Mutations in a minibinder designed against the archaeal hydrolase TatD

A phenylalanine on a loop of TatD, next in sequence to a histidine, offers its ring to an incoming helix. It belongs to a site made mostly of loops, with a hydrophobic pocket and several basic side chains. The target, an archaeal hydrolase, is paired here with a minibinder of 69 residues. Every structure and every gain, loss or lack of change described below is estimated by computation, not measured.

Target sequence: METMIPVFDNHVHLQKKGENVNAAKRYERKGGKILNICNIPGEFRPSIDYFEEIYNETLSIADRVRKETSLTVLVTIGPYPVDALKSVEIIGKEKTEDLFLRATDYAGKLVQNGMAHAIGEIGRPHFNVDEDLWEFSNSLLEKQIAIAKDYDSPVILHTESATKETFMEISRMGEKVGFKRWKMIKHYSPPFILEEENYGIFPSIISSRDNIRQAIMKGTTFFMETDFLDDPMRRGAVMDIETVPKRYIMLQQEFPELFEKYVQDSKINILRIYGVEI

Starting binder sequence: KKKKKLFYLFSNFFPDDVPFILRFLDDEERRIFLAFIRAYDNGDDDRLSALAKAYGDDDPDFLWLRRRR

Folding the sequences together gives this model.
């Protein structure tokens, strides 16, 4: 068995105006090995050019990280669900649907050509909206999942605070089109790692100590993440980019046999989901 | 539960979305959301920690709970 531990943070948002590559270097120095860099919405404009700019910025940051570190860098790009609500206010539901499906298809092409590894964040609002907008958001999500299925791409899901019902509803959307449920990844997930809790959707767990301890005591079918937001002006309720390495150390110390299994299962899951051999 | 929903709401936003999101909140949600933002903007670490404990997860590795240099 190799002694290298493939420390993986599945969800960070790096920015040109933030620490950028220096945050990735901090992660690497703490033992980080694999990093999924996810796009950030900007000042929304209802045009495909907006999405091209956002996707290209994330790809550019990923390229710099690859050049300046030894990290394996995954990229997630896609149209953010809150932007869809902003778009509806400007151009209406029909034009928004057309625009967002085109933006999703473009992300799928980037996955197909090897520049990106997942389509996301796609999903539905994390705050209450009226029934009309909720139905629109769910209808759009179903169609985006169908596009991602055609590209055999993983999707990274943004939802309300997830309950078992959240997982069940979205799992059924995947089932309708034959989507591999283990390629549907719930970002910022609670430690719902059992099939009866997540209905086959793969949890990417926000890596507080309590969440990770709860998860490892149930099994190993999960990723860890920080949702690190690289914003110099405002710190969010996200974890610092050095956190996931700390959680690997914690598991090694507190649950050494389960940790060994988690490391092996993580390699398998990264390969199955993202097509990347570790 | 509803209380964990409020913490999740604050934890899962991009700062530029705040004015947009506020339009969708009821009065209690808005009050609590703004209390988080105000405590954060004022550097009131004790109030932030109390809000995080009351409504969610106060793990010290959450960025907003870490002291500034």
């Amino acid at each position: 068995m190799e002694t290298m531990i493939p420390v993986f943070d599945n969800h960070v948002h790096l920015q040109k105006k933030g620490e950028n590559v220096n945050a990735a270097k901090r992660y690497e120095r703490k033992g980080g090995k694999i990093l999924n860099i996810c796009n950030i919405p900007g000042e929304f404009r209802p045009s495909i050019d907006y999405f091209e700019e956002i996707y290209n910025e994330t790809l550019s940051i990923a390229d710099r990280v690859r050049k300046e570190t030894s990290l394996t860098v995954l990229v997630t790009i896609g149209p953010y669900p809150v932007d869809a609500l902003k778009s509806v206010e400007i151009i209406g539901k029909e034009k928004t649907e057309d625009l967002f499906l085109r933006a999703t298809d473009y992300a799928g092409k980037l996955v197909q050509n090897g520049m990106a590894h997942a389509i996301g964040e796609i999903g539905r609002p994390h705050f209450n909206v009226d029934e009309d907008l909720w139905e629109f958001s769910n209808s759009l999500l179903e169609k985006q999942i169908a596009i991602a299925k055609d590209y055999d791409s993983p999707v990274i899901l943004h939802t309300e605070s997830a309950t078992k019902e959240t997982f069940m509803e979205i799992s059924r959307m995947g089932e309708k089109v034959g989507f591999k449920r283990w390629k549907m990844i719930k970002h910022y997930s609670p430690p719902f790692i059992l099939e009866e809790e997540n209905y086959g959707i793969f949890p990417s767990i926000i890596s507080s100590r309590d969440n990770i301890r709860q998860a490892i005591m149930k099994g190993t079918t999960f990723f860890m993440e920080t949702d690190f937001l690289d914003d110099p002006m405002r710190r969010g309720a996200v974890m610092d980019i050095e956190t996931v390495p700390k959680r690997y150390i914690m598991l090694q110390q507190e649950f050494p046999e389960l940790f060994e299994k988690y490391v092996q299962d993580s390699k398998i899951n990264i390969l199955r989901i993202y097509g990347v051999e570790i | 539960k509803k209380k964990k929903k409020l913490f999740y709401l604050f934890s899962n936003f991009f700062p530029d979305d705040v004015p947009f999101i506020l339009r969708f909140l009821d009065d209690e949600e808005r009050r609590i959301f703004l209390a988080f933002i105000r405590a954060y903007d004022n550097g009131d670490d004790d109030r932030l920690s109390a809000l995080a404990k009351a409504y969610g997860d106060d793990d010290p590795d959450f960025l907003w709970l870490r002291r500034r240099r």

That phenylalanine is the target's Phe127, which initially meets binder Leu9, Ile21 and Phe24. Each mutant is made from the running best, at first the starting binder, and compared with it. Mutations are carried forward only where stated.

The first mutant changes lysine 5 to glutamate and phenylalanine 7 to glutamate, and predicted binding is unchanged. Both lie in the binder's first helix. Position 5 loses its hydrogen bond to target Asn128, while position 7 leaves target Ala237 and only grazes Ser161. Neither original contact appears essential.

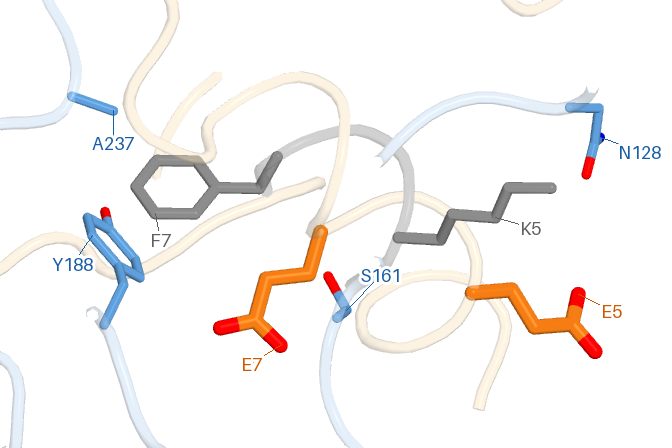
Lysine 5 to glutamate and phenylalanine 7 to glutamate near target Asn128, Ser161 and Ala237, with old side chains gray, new ones orange and target residues blue. Throughout, dashed lines are the polar contacts of just the one model drawn; the text counts only contacts that most of the models share.

With proline 15 to alanine and phenylalanine 62 to tyrosine, predicted affinity holds level. In the second helix, alanine gives up the proline's close fit against target Leu229 and Arg234. The loop tyrosine keeps a ring against target Ala237, Val238 and Met239, though not Ile206, suggesting that this surface tolerates a hydroxyl.

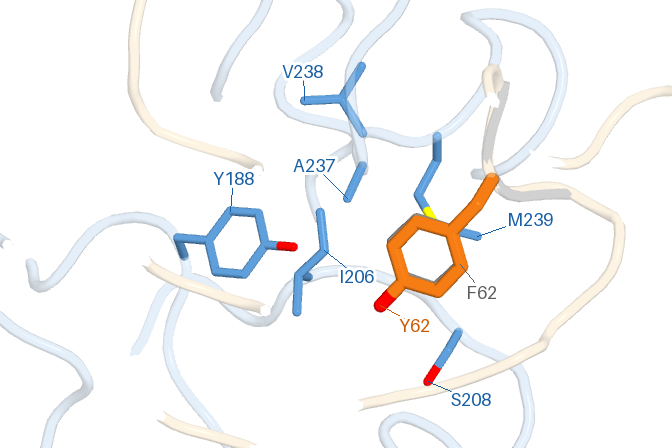
Phenylalanine 62 to tyrosine beside target Ile206, Ala237, Val238 and Met239.

When lysine 1 to methionine is paired with arginine 66 to lysine, predicted binding is improved. The contacts do not explain why. Neither N-terminal residue engages the target steadily, and the lysine in the fifth helix loses the arginine's salt bridge to target Asp240. This mutant becomes the running best.

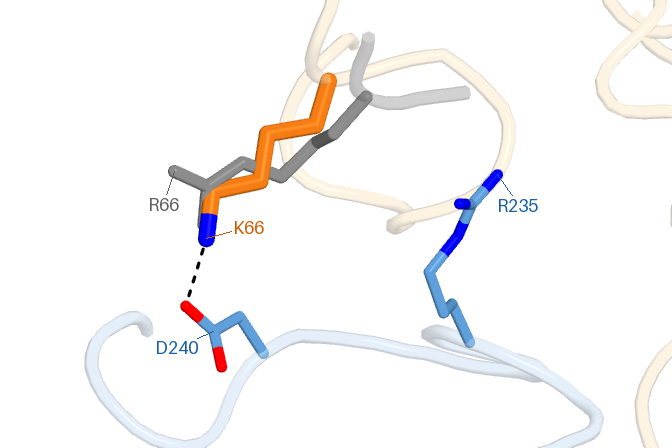
Arginine 66 to lysine near target Arg235 and Asp240.

Phenylalanine 24 to leucine, tyrosine 40 to arginine and aspartate 59 to proline together make predicted affinity fall sharply. In the second helix, leucine still reaches target Phe127 but not Val129. In the third, arginine loses the tyrosine's hydrogen bonds to the backbone of target Arg234, Arg235 and Gly236, and brings positive charge to a basic loop. The loop proline forfeits salt bridges to target Arg209 and Arg247. Any of these could contribute.

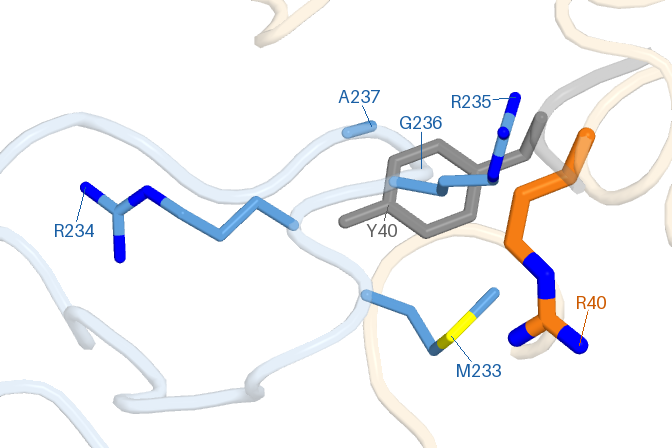
Tyrosine 40 to arginine beside target Arg234, Arg235 and Gly236.

For tyrosine 8 to phenylalanine, aspartate 61 to alanine and leucine 63 to lysine, predicted binding is reduced. Without its hydroxyl, the first-helix ring cannot hydrogen bond to target Lys186 or the Thr159 backbone. The loop alanine loses salt bridges to target Arg209, Lys246 and Arg247. The fifth-helix lysine pairs with target Asp210, replacing the leucine's packing and its backbone bond to Val238. The binder also shifts on the target, further obscuring the cause.

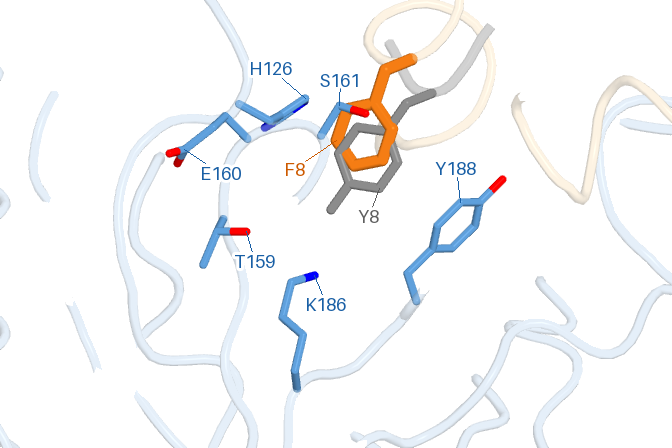
Tyrosine 8 to phenylalanine among target His126, Thr159, Lys186 and Tyr188.

The next mutant carries phenylalanine 13 to threonine and phenylalanine 14 to tryptophan, and predicted affinity rises. In the loop after the first helix, threonine trades contact with target Arg234 for a hydrogen bond to His126. Tryptophan occupies the same target pocket as the phenylalanine, formed by His13, Ile40, Pro41, Tyr80 and Leu229, and adds a hydrogen bond to Tyr80. Both new polar contacts plausibly help, and the pair joins the running best.

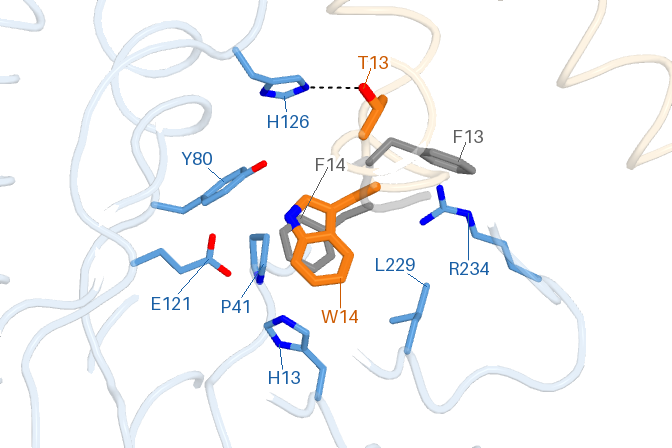
Phenylalanine 13 to threonine and phenylalanine 14 to tryptophan with target His13, Pro41, Tyr80, His126 and Leu229.

Changing phenylalanine 20 to lysine and isoleucine 21 to valine, both in the second helix, leaves predicted binding unchanged. The ring had rested against target Val82, Leu85, Lys86 and Glu89. Lysine instead forms a salt bridge to Glu89, which binder Arg23 relinquishes, and touches target Phe127, as valine still does. Charge pairing may partly replace the lost hydrophobic contact.

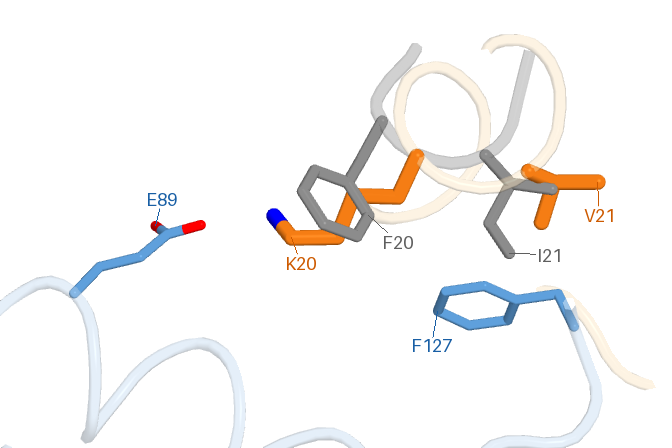
Phenylalanine 20 to lysine and isoleucine 21 to valine near target Glu89 and Phe127, with the old binder superimposed on the new pose.

With phenylalanine 24 to isoleucine and tyrosine 40 to isoleucine, predicted binding is greatly reduced. Ile24 misses target Val129, as leucine did. Ile40 touches target Arg234 but, with no polar side chain, loses the hydrogen bonds to that loop's backbone. The same two positions changed in the earlier steep fall, so at least one probably matters, though neither is isolated.

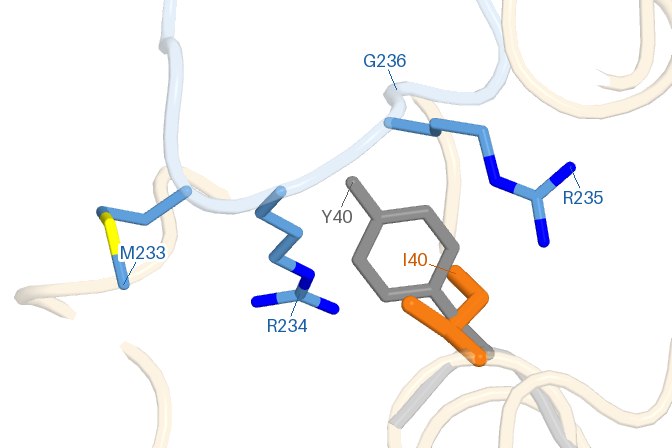
Tyrosine 40 to isoleucine beside target Arg234, Arg235 and Gly236.

Tyrosine 8 to phenylalanine, tyrosine 40 to serine and aspartate 61 to glutamate give no appreciable change in predicted affinity. Phe8 again lacks the hydroxyl's bonds but stays against target Glu160, Ser161 and Tyr188. Ser40 keeps a hydrogen bond to the backbone of target Arg235, and Glu61 preserves the aspartate's salt bridges. The hydroxyl at position 8 and the ring at position 40 thus seem dispensable in this combination.

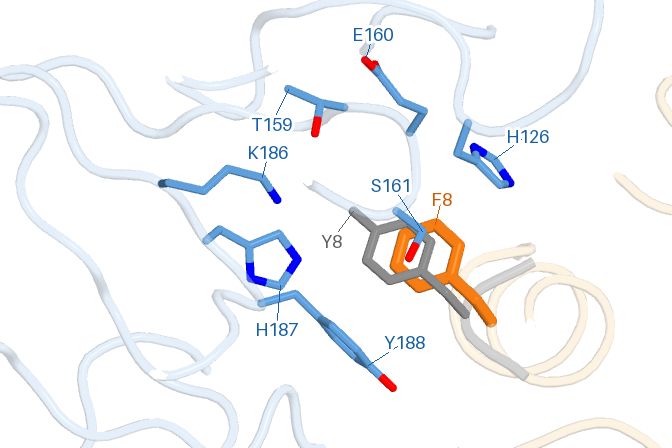
Tyrosine 8 to phenylalanine near target Thr159, Glu160, Ser161, Lys186 and Tyr188.

On combining leucine 9 to alanine with glutamate 29 to methionine, predicted affinity falls steeply. The contacts offer little explanation. Leu9, in the first helix, only brushed target His126 and Phe127, and alanine still brushes His126. Methionine loses the faint contact that Glu29, in the third helix, made with target Asn128. An effect on the binder's own fold is possible.

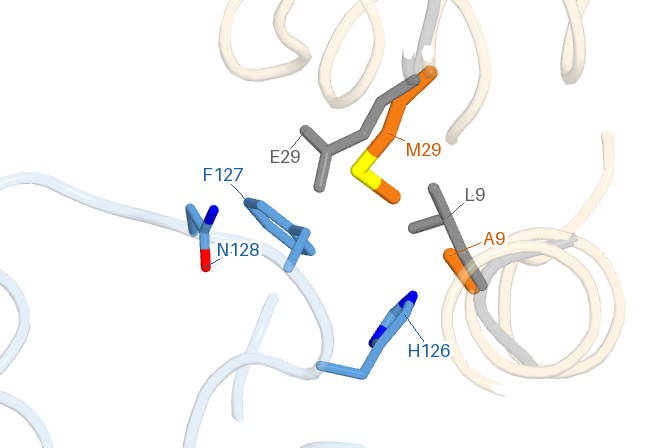
Leucine 9 to alanine and glutamate 29 to methionine near target His126, Phe127 and Asn128.

For phenylalanine 7 to leucine with tyrosine 8 to asparagine, predicted binding is reduced. Leucine loses touch with target Ala237. Asparagine retains only target Ser161, abandoning His126, Glu160, Tyr188 and the tyrosine's hydrogen bonds. Earlier mutants tolerated losing the ring at position 7 or the hydroxyl at position 8, so the missing ring at position 8 is the likelier cause.

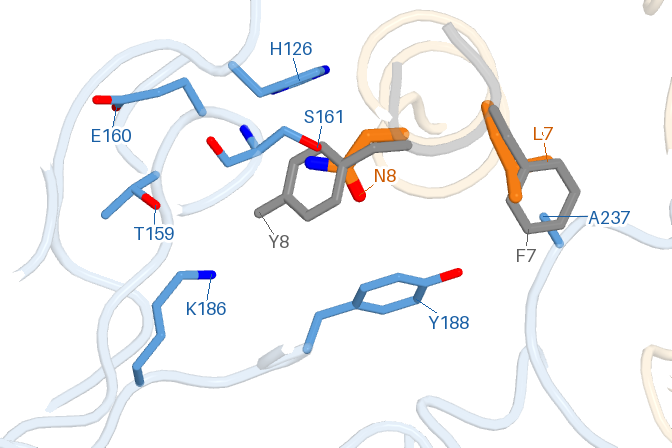
Phenylalanine 7 to leucine and tyrosine 8 to asparagine near target Ser161, Lys186, Tyr188 and Ala237.

Phenylalanine 20 to leucine and aspartate 59 to glutamate leave predicted affinity about where it was. Leucine covers less of the target helix, keeping Leu85 and Lys86, while binder Asp17 picks up target Val82. Glu59 makes no lasting contact despite retaining its charge, which suggests that the aspartate's salt bridges to target Arg209 and Arg247 are expendable.

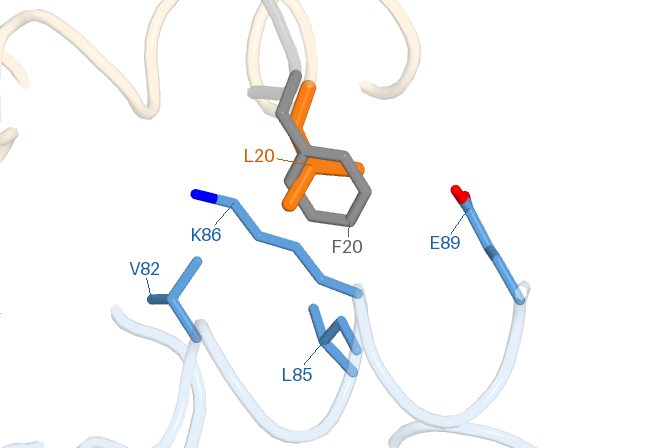
Phenylalanine 20 to leucine beside target Val82, Leu85, Lys86 and Glu89.

After serine 11 to asparagine and aspartate 61 to asparagine, predicted binding is unchanged. In the first helix, Asn11 preserves the serine's hydrogen bond to target Tyr188. Asn61 loses the salt bridges but hydrogen bonds to target Arg247 and stays against Thr243. A neutral polar group can apparently serve beside this basic patch.

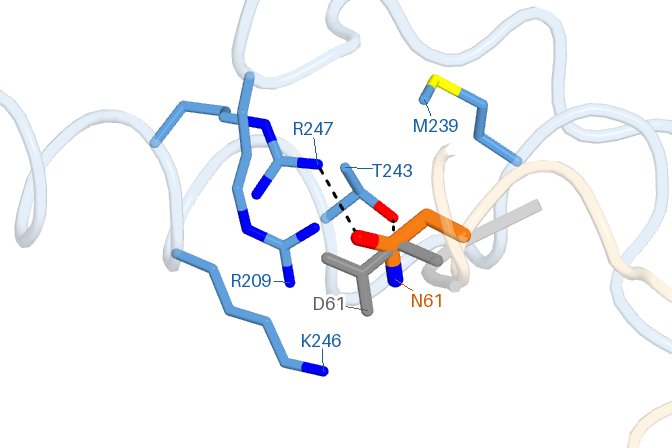
Aspartate 61 to asparagine among target Arg209, Thr243, Lys246 and Arg247.

Pairing phenylalanine 10 to tryptophan with phenylalanine 20 to leucine has no clear effect on predicted affinity. The larger first-helix ring meets target Ala237 just as the smaller one did. Leu20 now holds only target Lys86, again suggesting that broad coverage of this target helix is optional.

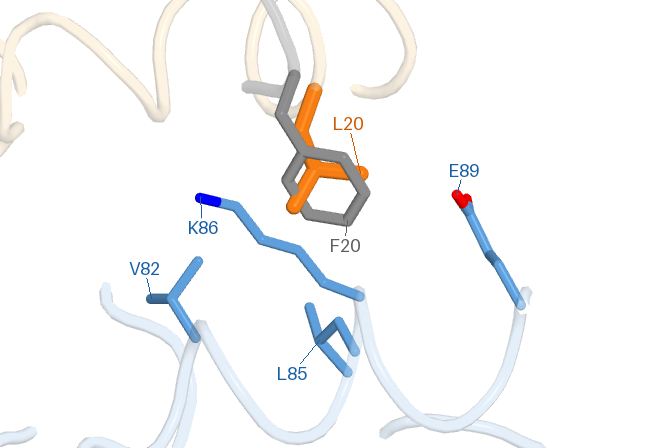
Phenylalanine 20 to leucine near target Val82, Leu85, Lys86 and Glu89.

With tryptophan 14 to phenylalanine and phenylalanine 24 to tyrosine, predicted binding is unchanged. Phe14 fills the same pocket without the hydrogen bond to target Tyr80. Tyr24, unlike leucine or isoleucine, spans both target Phe127 and Val129, and it also reaches Leu133. Either ring seems acceptable at each position, although a loss and a gain could be cancelling.

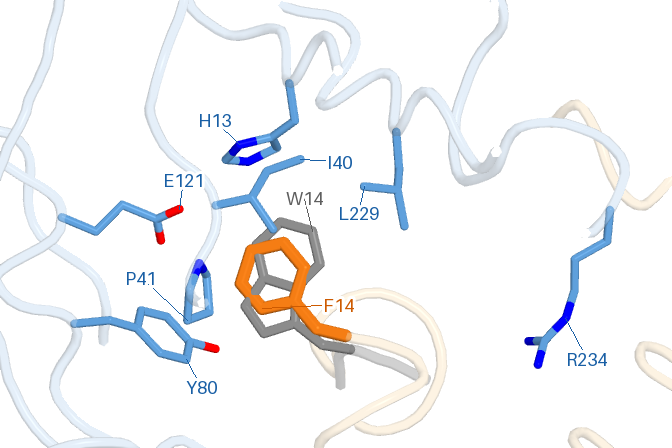
Tryptophan 14 to phenylalanine with target His13, Ile40, Pro41, Tyr80 and Leu229.

Under threonine 13 to phenylalanine, tryptophan 14 to phenylalanine and proline 60 to aspartate, predicted affinity falls. The two reversions remove the hydrogen bonds to target His126 and Tyr80, while loop position 60 has only a glancing contact with target Arg209 before and after. Since Phe14 was just tolerated, losing Thr13 is a plausible cause, though the proline may also help shape its loop.

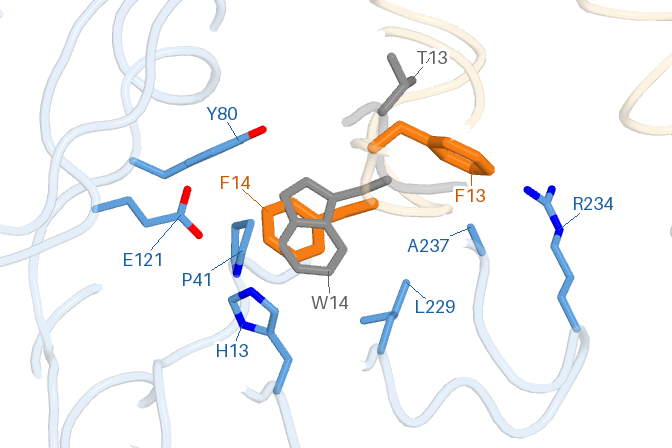
Threonine 13 to phenylalanine and tryptophan 14 to phenylalanine near target His13, Pro41, Tyr80, Leu229 and Arg234.

With lysine 5 to glutamate, aspartate 59 to glutamine and phenylalanine 62 to tyrosine, predicted binding is improved. Glu5 touches target Ser161 as the lysine did, and Tyr62 keeps target Val238 and Met239 but loses Ile206 and Ala237. Gln59 makes no stable contact, and binder Asp61 takes over the hydrogen bond to the backbone of target Arg209. This rearrangement may help, but no single mutation can be credited. The mutant becomes the running best.

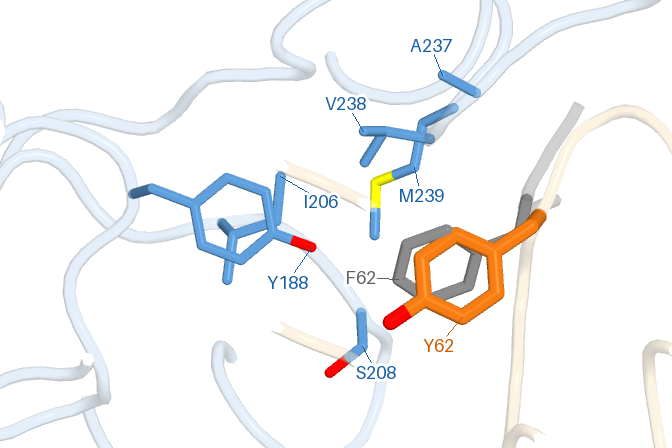
Phenylalanine 62 to tyrosine near target Ile206, Ala237, Val238 and Met239.

That mutant is the best design overall. It carries Met1, Glu5, Thr13, Trp14, Gln59, Tyr62 and Lys66, its interface is modelled with confidence, and its predicted binding is greatly improved over the start.

Final binder sequence: MKKKELFYLFSNTWPDDVPFILRFLDDEERRIFLAFIRAYDNGDDDRLSALAKAYGDDQPDYLWLKRRR

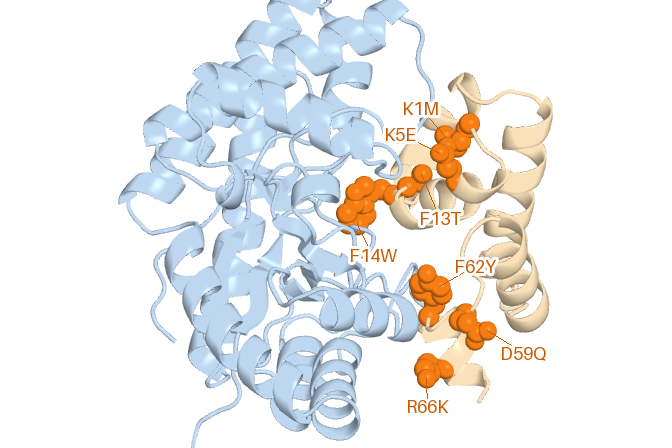
The whole final complex, with the target pale blue, the binder pale orange and side chains that differ from the start as orange spheres.

Because mutations always came in groups, the preferences at individual positions are inferences. The predictions favor aromatic rings at binder position 8, against target Glu160, Ser161 and Tyr188, at position 14, in the pocket by target Tyr80 and Leu229, and at position 24, across target Phe127 and Val129. They also favor hydrogen bonding from threonine at position 13 to target His126, and from tyrosine or serine at position 40 to the backbone around target Arg235. Position 61 suits an acid or amide facing target Arg209 and Arg247, and position 62 accepts either phenylalanine or tyrosine. Position 20 is permissive, and position 59 needs no salt bridge.

The predictions argue against shrinking position 8 to asparagine, against pairing an aliphatic residue at 24 with arginine or isoleucine at 40, and against combining alanine at 61 with lysine at 63. They also favor keeping Leu9 and Glu29, whose joint replacement sharply lowers predicted affinity despite their slight contact with the target.